Biochemist: The surface in question is a patch of helices and loops on a MarR family transcriptional regulator from Paenibacillaceae, and the binder covering it is an antibody Fv.

The target sequence is: METKEIVFRQLTAVIASAHQLHYEMLKDVPLDDLTPLQYEIMEFLWVKQPQTLSQISECKGISMPNTSREIKRLSELGFCQKLEDREDRRKQHIHLTELGEKRMSAVFDHMREHFYRRIRGIPEDKLGEVSAAMALLESTILRV

The starting antibody is: VH: EVQLVESGGGLVKPGGSLKLSCAASGFTFSDYWMSWVRQTPEKRLEWVAMIRRYGTVTYYPDSVKGRFTISRDNAKNTLYLQMSSLRSEDTAMYYCARNKNTHYFGYWGQGTLVTVSS VL: DIQMTQSPASQSASLGESVTITCLASQTVSDEVAWYQQKPGKSPQLLIYADDELADGVPSRFSGSGSGTKFSFKISSLQAEDFVSYYCQQNYLFLATFGGGTKLEIK

Computed backbone of the complex, before any changes:
Amino acid sequence: METKEIVFRQLTAVIASAHQLHYEMLKDVPLDDLTPLQYEIMEFLWVKQPQTLSQISECKGISMPNTSREIKRLSELGFCQKLEDREDRRKQHIHLTELGEKRMSAVFDHMREHFYRRIRGIPEDKLGEVSAAMALLESTILRV
Amino acid sequence: EVQLVESGGGLVKPGGSLKLSCAASGFTFSDYWMSWVRQTPEKRLEWVAMIRRYGTVTYYPDSVKGRFTISRDNAKNTLYLQMSSLRSEDTAMYYCARNKNTHYFGYWGQGTLVTVSS
Amino acid sequence: DIQMTQSPASQSASLGESVTITCLASQTVSDEVAWYQQKPGKSPQLLIYADDELADGVPSRFSGSGSGTKFSFKISSLQAEDFVSYYCQQNYLFLATFGGGTKLEIK
Repeated sequence: METKEIVFRQLTAVIASAHQLHYEMLKDVPLDDLTPLQYEIMEFLWVKQPQTLSQISECKGISMPNTSREIKRLSELGFCQKLEDREDRRKQHIHLTELGEKRMSAVFDHMREHFYRRIRGIPEDKLGEVSAAMALLESTILRV
Repeated sequence: EVQLVESGGGLVKPGGSLKLSCAASGFTFSDYWMSWVRQTPEKRLEWVAMIRRYGTVTYYPDSVKGRFTISRDNAKNTLYLQMSSLRSEDTAMYYCARNKNTHYFGYWGQGTLVTVSS
Repeated sequence: DIQMTQSPASQSASLGESVTITCLASQTVSDEVAWYQQKPGKSPQLLIYADDELADGVPSRFSGSGSGTKFSFKISSLQAEDFVSYYCQQNYLFLATFGGGTKLEIK
């Protein structure tokens, strides 16, 4: 079997496992007030804020009208807002509010606790190997 | 117009504690992540702490984790760095910095000198 | 931690020349290298962010480039005020590290 095919099969398996792990880390977190798409936007902002509407649209693979609609709904819920500082005024940038940050901080604390329990039996040197593998993936097949 | 003014530096013995302050003006303080960055006598730059807009999340390198605490008071437009268990290698000029796009240090104060010496 | 190896540590050049400073990351850093200038007795100032974006008010003779592990900073047509120190910076996973610096001296 060619290396290209091996890597492709490994990637698809890793994607499926990563989705399952993400679900397991979140299943006990109360998110009933957010649609799945709204949660994904909040999670993206937590990691990469501030972002323009077009950056969110491109990253999440949703149309600009749908992106604008969901950002408006999140703003009405008090979770995100436009950046107010006049210095960065070339495009409207979206960031989390204090309420949005507290919400996502609690979500990520829960996910971190789950992740730490999951890796508890893994030796430090093995975690170092995992970290190096993730960096390699980011530099090659996951580079966007 | 953006101004960051650090204070609270001084001479302290190893094992001691010190609290730095940074007064911010000329911008909406709560819109920005803030950081502390130090410059050693050898002129090396070292990031030492970062805090999100509302103080709910903080970041530290291993060299200071557990010894330094960054905090902010958005009502007073003030950033803080509480340092404890100070070591001689903590001797540096400490700069308050306003983050740009969360990843960069866009504006820097004038610095406050911390000297840790027996 | 990601090490940033900056070279050269010092360089001499004449007015009107161009210089290039290089930073090598110990592993791939996501898209986020910045360059800072520091004049003697002053705090650092951001010049370049996101590899190649000029900070507000920075002259176009400054430029940045690079990807992956190798990043370059160039000053075209050196002016007297450019003979100061320069630092690169990455912040992969919110853990910022700086290069060791380059002091640029007039020949």

Structural biologist: All structures and binding effects here come from computation rather than measurement, and may be mistaken. H: and L: mark the antibody's heavy and light chains, and target residues have no prefix. Numbering runs sequentially along each chain. Each variant is compared with the template, the best design so far.

Biochemist: I'm deciding whether to order H:R52K with L:Y92K. Does it bind better or worse than the start?

Structural biologist: Worse; predicted binding drops. CDR-H2 keeps its charge but loses arginine's branched hydrogen-bonding group, while CDR-L3 trades a ring for a positive charge. Neither design has a reliable pose, so contacts can't explain the drop.

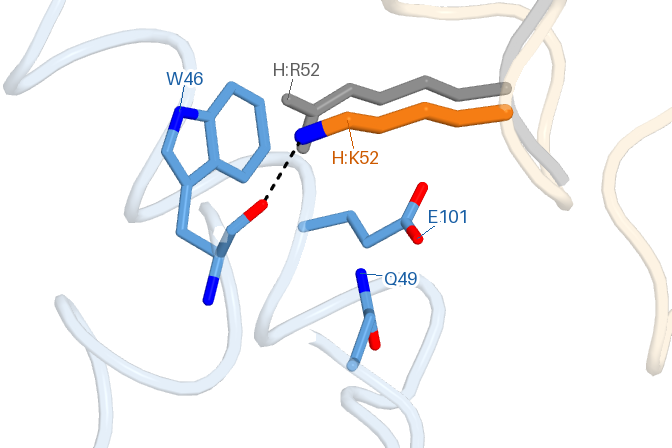
H:R52K is shown with W46, Q49 and E101, with the old side chain gray, the new one orange and target residues blue. Here and below, any dashes link polar atoms that lie close in one sampled model; the text follows the consensus of the predictions, so the two can differ.

Biochemist: Is a variant with H:Y32N, H:R53S and L:E32Y worth synthesizing for tighter binding?

Structural biologist: No, it is expected to bind worse. Large side chains in CDR-H1 and CDR-H2 become small polar ones, and a CDR-L1 acid becomes aromatic. The placement remains uncertain, as does the cause.

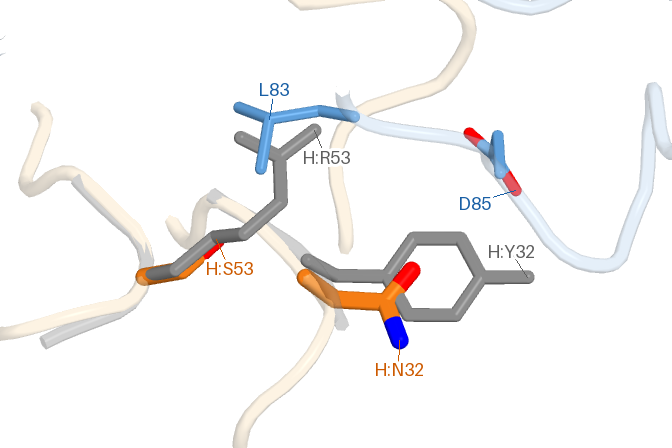
H:R53S and H:Y32N appear with target L83 and D85, the old binder overlaid on the new pose.

Biochemist: Could H:D31S with H:Y32L cost the binder some grip?

Structural biologist: Yes, the modelled grip loosens. CDR-H1 gives up a charge and an aromatic ring, but without a dependable pose I can't name a lost contact.

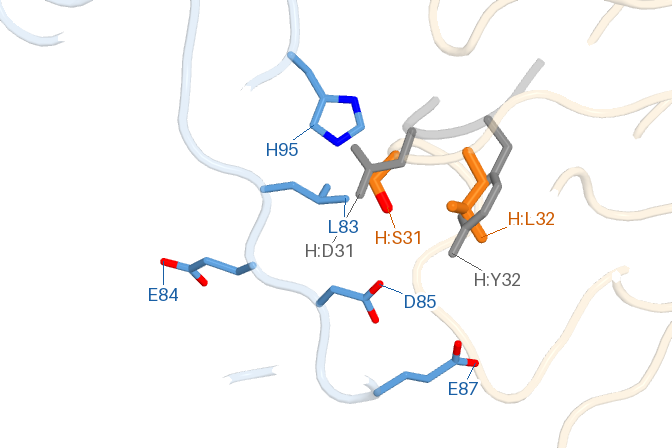
H:D31S and H:Y32L are shown with target L83, E84, D85, E87 and H95.

Biochemist: Would H:R52G, H:Y54L and H:Y107F together outcompete the template?

Structural biologist: No, the prediction is that this variant would lose. It strips an arginine side chain and a ring from CDR-H2, and a hydroxyl from CDR-H3. Again, no trustworthy complex emerges to say why.

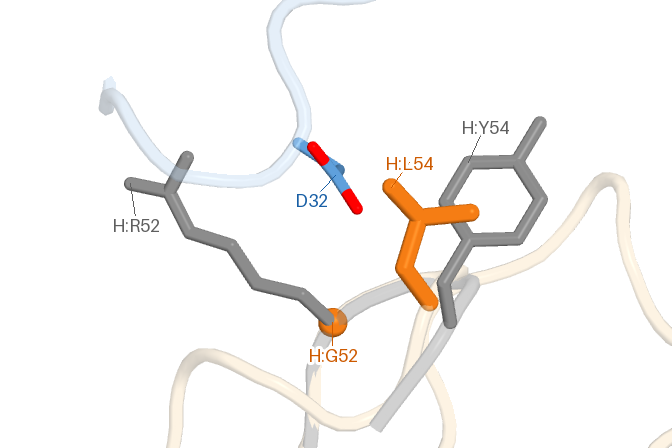
H:Y54L and H:R52G appear with target D32, the old binder overlaid on the new pose.

Biochemist: Should H:R52K with H:T102E be considered a gain-of-binding variant?

Structural biologist: No, it loses predicted binding. It adds an acid to CDR-H3, with the pose still unresolved. Every variant replacing H:R52 fares worse, hinting that the arginine matters, though it never changes alone.

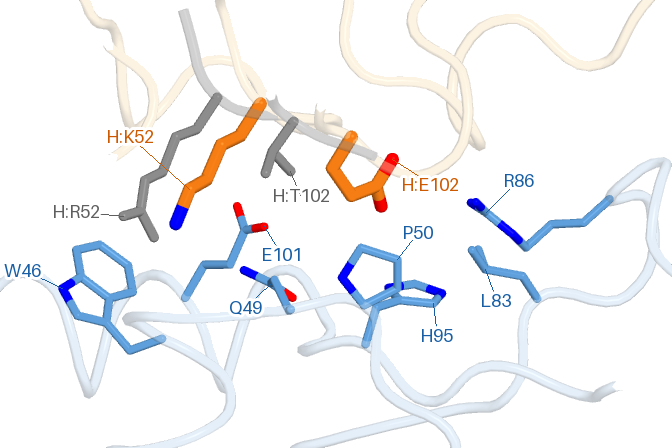
H:R52K and H:T102E are shown with target residues including W46, Q49, H95 and E101.

Biochemist: Suppose I order H:S30K, L:Y92K and L:F94Y together. Better or worse?

Structural biologist: Better; computed binding improves, and a credible pose appears. In CDR-L3, L:K92 forms a salt bridge with E138, and L:Y94 hydrogen-bonds to the V47 backbone, which a phenylalanine side chain cannot do. H:K30 in CDR-H1 only grazes E84. The light-chain contacts may help settle the pose, although L:Y92K also features in a losing variant, alongside H:R52K. All three mutations enter the template.

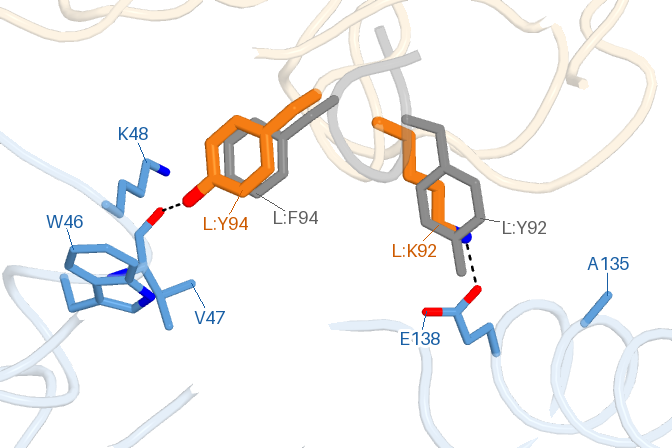
L:Y92K and L:F94Y are shown with target W46, V47, K48, A135 and E138.

Biochemist: Is H:Y54I worth making?

Structural biologist: Yes, likely so, since predicted binding improves. The CDR-H2 tyrosine lies against T97, E98 and E101, whereas isoleucine rests on E101 and K102. New hydrogen bonds join H:W33 to E101, H:R53 to the L96 backbone and H:D31 to Q81, while H:D31 leaves L83 and the backbone of E84 and D85. The smaller side chain may let the heavy chain reseat against this helix. This becomes the template.

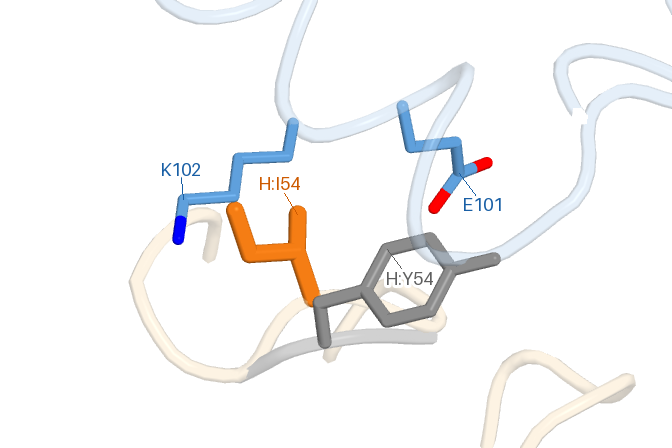
H:Y54I appears with target E101 and K102, the old binder overlaid on the new pose.

Biochemist: Could H:R53Y with H:N101D weaken the hold?

Structural biologist: Yes, the predicted hold is far weaker. In the template, H:R53 makes a salt bridge with E101 and hydrogen-bonds to Q49 and the L96 backbone, while H:N101 in CDR-H3 sits against P50. The variant has no reliable pose. Tyrosine cannot replace that salt bridge, and an added acid may suit this acid-rich surface poorly, but I can't separate the effects.

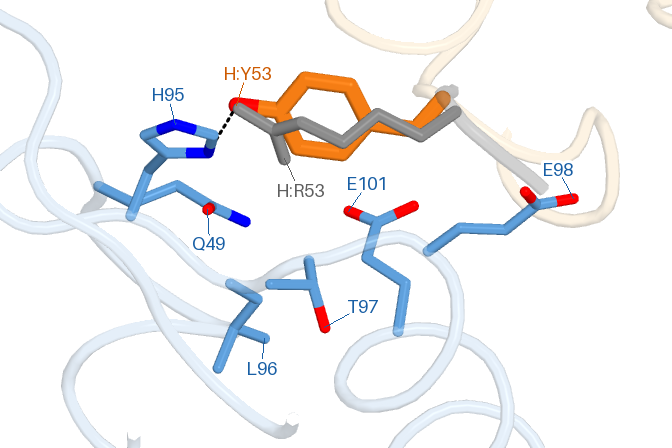
H:R53Y is shown with target Q49, H95, L96, T97, E98 and E101.

Biochemist: Would H:T102E with H:Y107H beat the template in competition?

Structural biologist: Yes, plausibly, and by a large computed margin. Both are in CDR-H3. H:T102 touches Q49 and hydrogen-bonds to its backbone; the longer glutamate still touches Q49 but bonds to H95 instead. H:Y107 only brushes E87, and histidine there makes no lasting contact. H:R53 shifts its packing from H95 to L96, while the H:D31 bond to Q81 and the H:K100 salt bridge with D88 disappear.

Reaching H95 may drive the gain, but neither mutation is isolated, and H:T102E loses when paired with H:R52K on the starting design. Both new mutations carry forward.

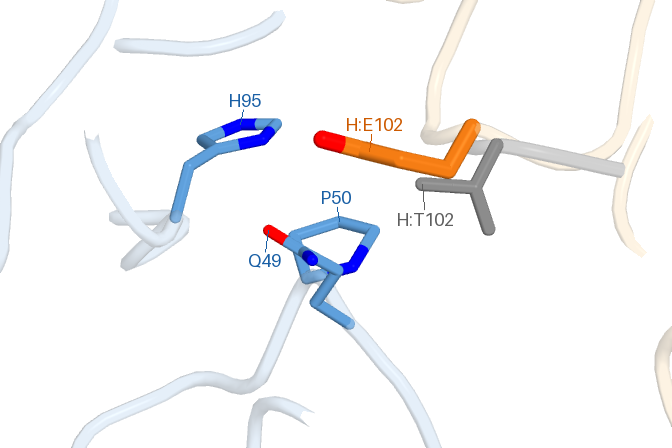
H:T102E is shown with target Q49, P50 and H95.

Biochemist: Does H:V57T with L:Y94W count as a gain of binding?

Structural biologist: Yes, it gains binding in the model. Threonine in CDR-H2 leans on W46, as the similarly shaped valine does. L:W94 gives up the hydrogen bond to the V47 backbone and only skims V47 and Q49. Elsewhere, L:D56 gains a salt bridge with R86, and H:H103 loses its bond to the Q49 backbone. The local contacts don't explain the gain, though the new bridge may contribute. This is now the template.

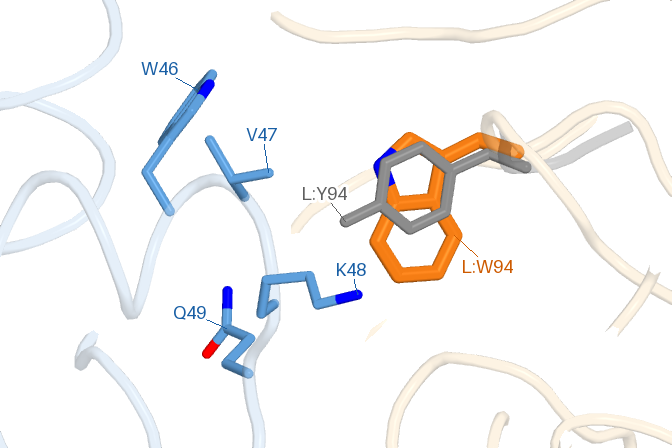
L:Y94W is shown with target W46, V47, K48 and Q49.

Biochemist: If I order L:Y49N, should I expect better or worse binding?

Structural biologist: Far worse; predicted binding drops sharply. This framework tyrosine lies against E87 and hydrogen-bonds to it, while asparagine, probably too short, keeps no stable contact. The heavy chain shifts too, gaining contacts with H95 and P50 but losing others with Q81, L83 and L96. The tyrosine may therefore help orient the whole Fv.

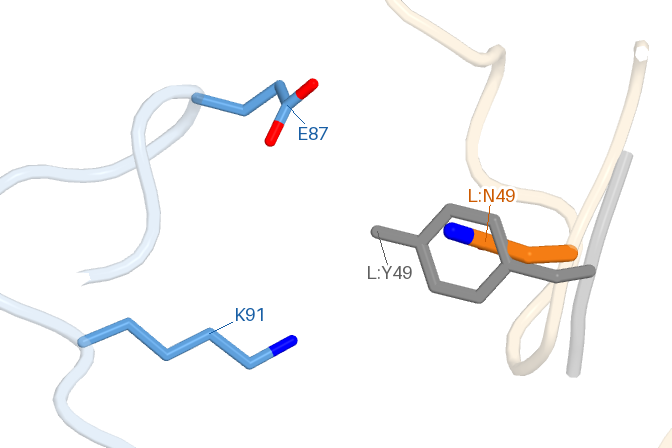
L:Y49N is shown with target E87 and K91.

Biochemist: Does H:Y32D with H:E102D merit synthesis?

Structural biologist: No, it is expected to bind far worse. H:Y32 rests on L83 and hydrogen-bonds to the D85 backbone, and aspartate does neither. H:D102, one methylene shorter than glutamate, loses the H95 bond and only grazes Q49, P50 and H95. H:R53 also loses its bond to Q49. New links from H:R52 to E101 and H:T57 to S105 apparently can't compensate. Lost reach at either position could be responsible.

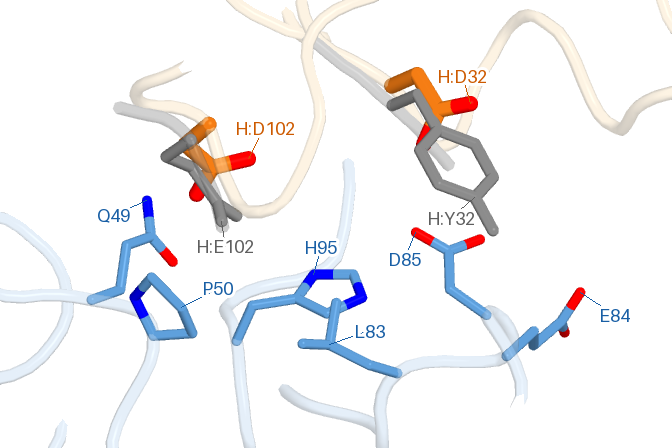
H:E102D and H:Y32D are shown with target Q49, P50, L83, E84, D85 and H95.

Biochemist: Could L:L54H loosen the grip?

Structural biologist: No, the modelled grip stays about as before. Leucine and histidine alike make only glancing contact with E87, so this CDR-L2 position seems peripheral. The template keeps leucine.

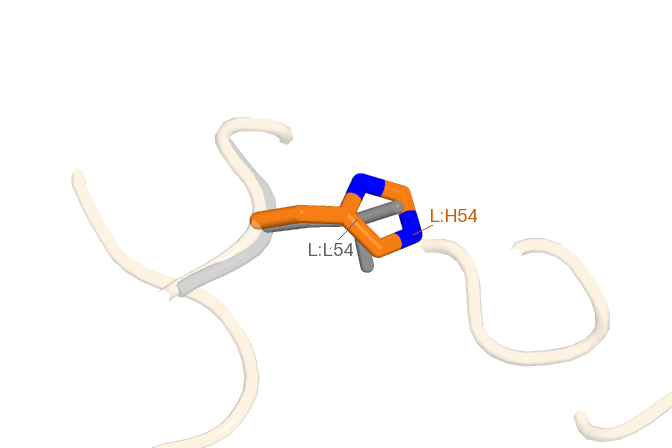
L:L54H is shown with no target residue close enough to draw.

Biochemist: Would H:E102K outcompete the template?

Structural biologist: No, it is predicted to lose heavily. Glutamate touches Q49 and hydrogen-bonds to H95, whereas with lysine the complex has no dependable pose. Lysine has length, but it reverses the charge and cannot accept a hydrogen bond, which suggests that reach alone is insufficient.

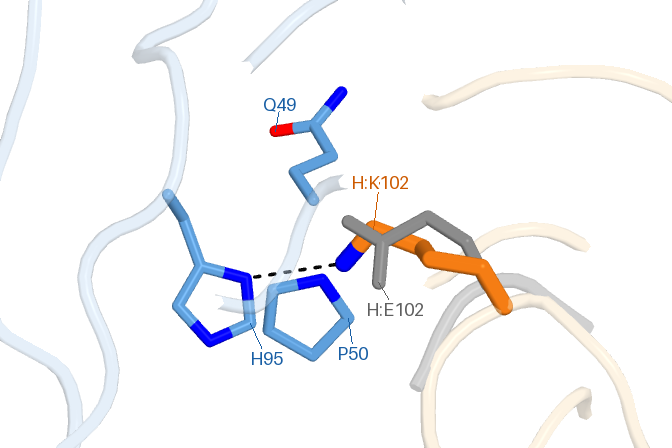
H:E102K is shown with target Q49, P50 and H95.

Biochemist: Which design is best overall?

Structural biologist: The one carrying H:S30K, H:Y54I, H:V57T, H:T102E, H:Y107H, L:Y92K and L:F94W. It is predicted to bind far better than the start, with a confidently modelled interface.

Its sequence is: VH: EVQLVESGGGLVKPGGSLKLSCAASGFTFKDYWMSWVRQTPEKRLEWVAMIRRIGTTTYYPDSVKGRFTISRDNAKNTLYLQMSSLRSEDTAMYYCARNKNEHYFGHWGQGTLVTVSS VL: DIQMTQSPASQSASLGESVTITCLASQTVSDEVAWYQQKPGKSPQLLIYADDELADGVPSRFSGSGSGTKFSFKISSLQAEDFVSYYCQQNKLWLATFGGGTKLEIK

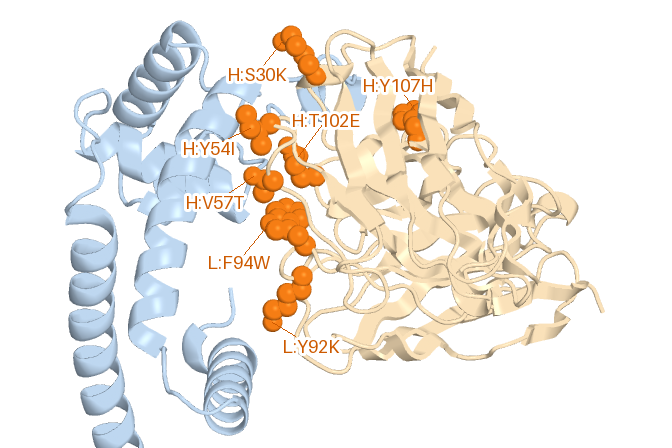
The whole final complex shows the target in pale blue and the binder in pale orange, with side chains that differ from the start as orange spheres.

Biochemist: So what does this target want from a binder?

Structural biologist: The predictions favor matching its charges patch by patch. Positive side chains meet its acids: H:R53 at E101, H:R98 at D85, H:K100 at D85 and E87, and L:K92 at E138. Acids meet its bases: L:D56 at R86 and R90, and L:E53 at K91.

They also favor tyrosines that both pack and hydrogen-bond, as L:Y49 and H:Y32 do, and an acceptor long enough to reach H95, like H:E102. Around E101, the compact, hydrophobic H:I54 does better than tyrosine, alongside H:W33 and H:R52.

They argue against asparagine in place of L:Y49 and lysine in place of H:E102. Shortening H:E102 or replacing H:Y32, H:R52 or H:R53 also looks best avoided, though that evidence comes only from combined mutations.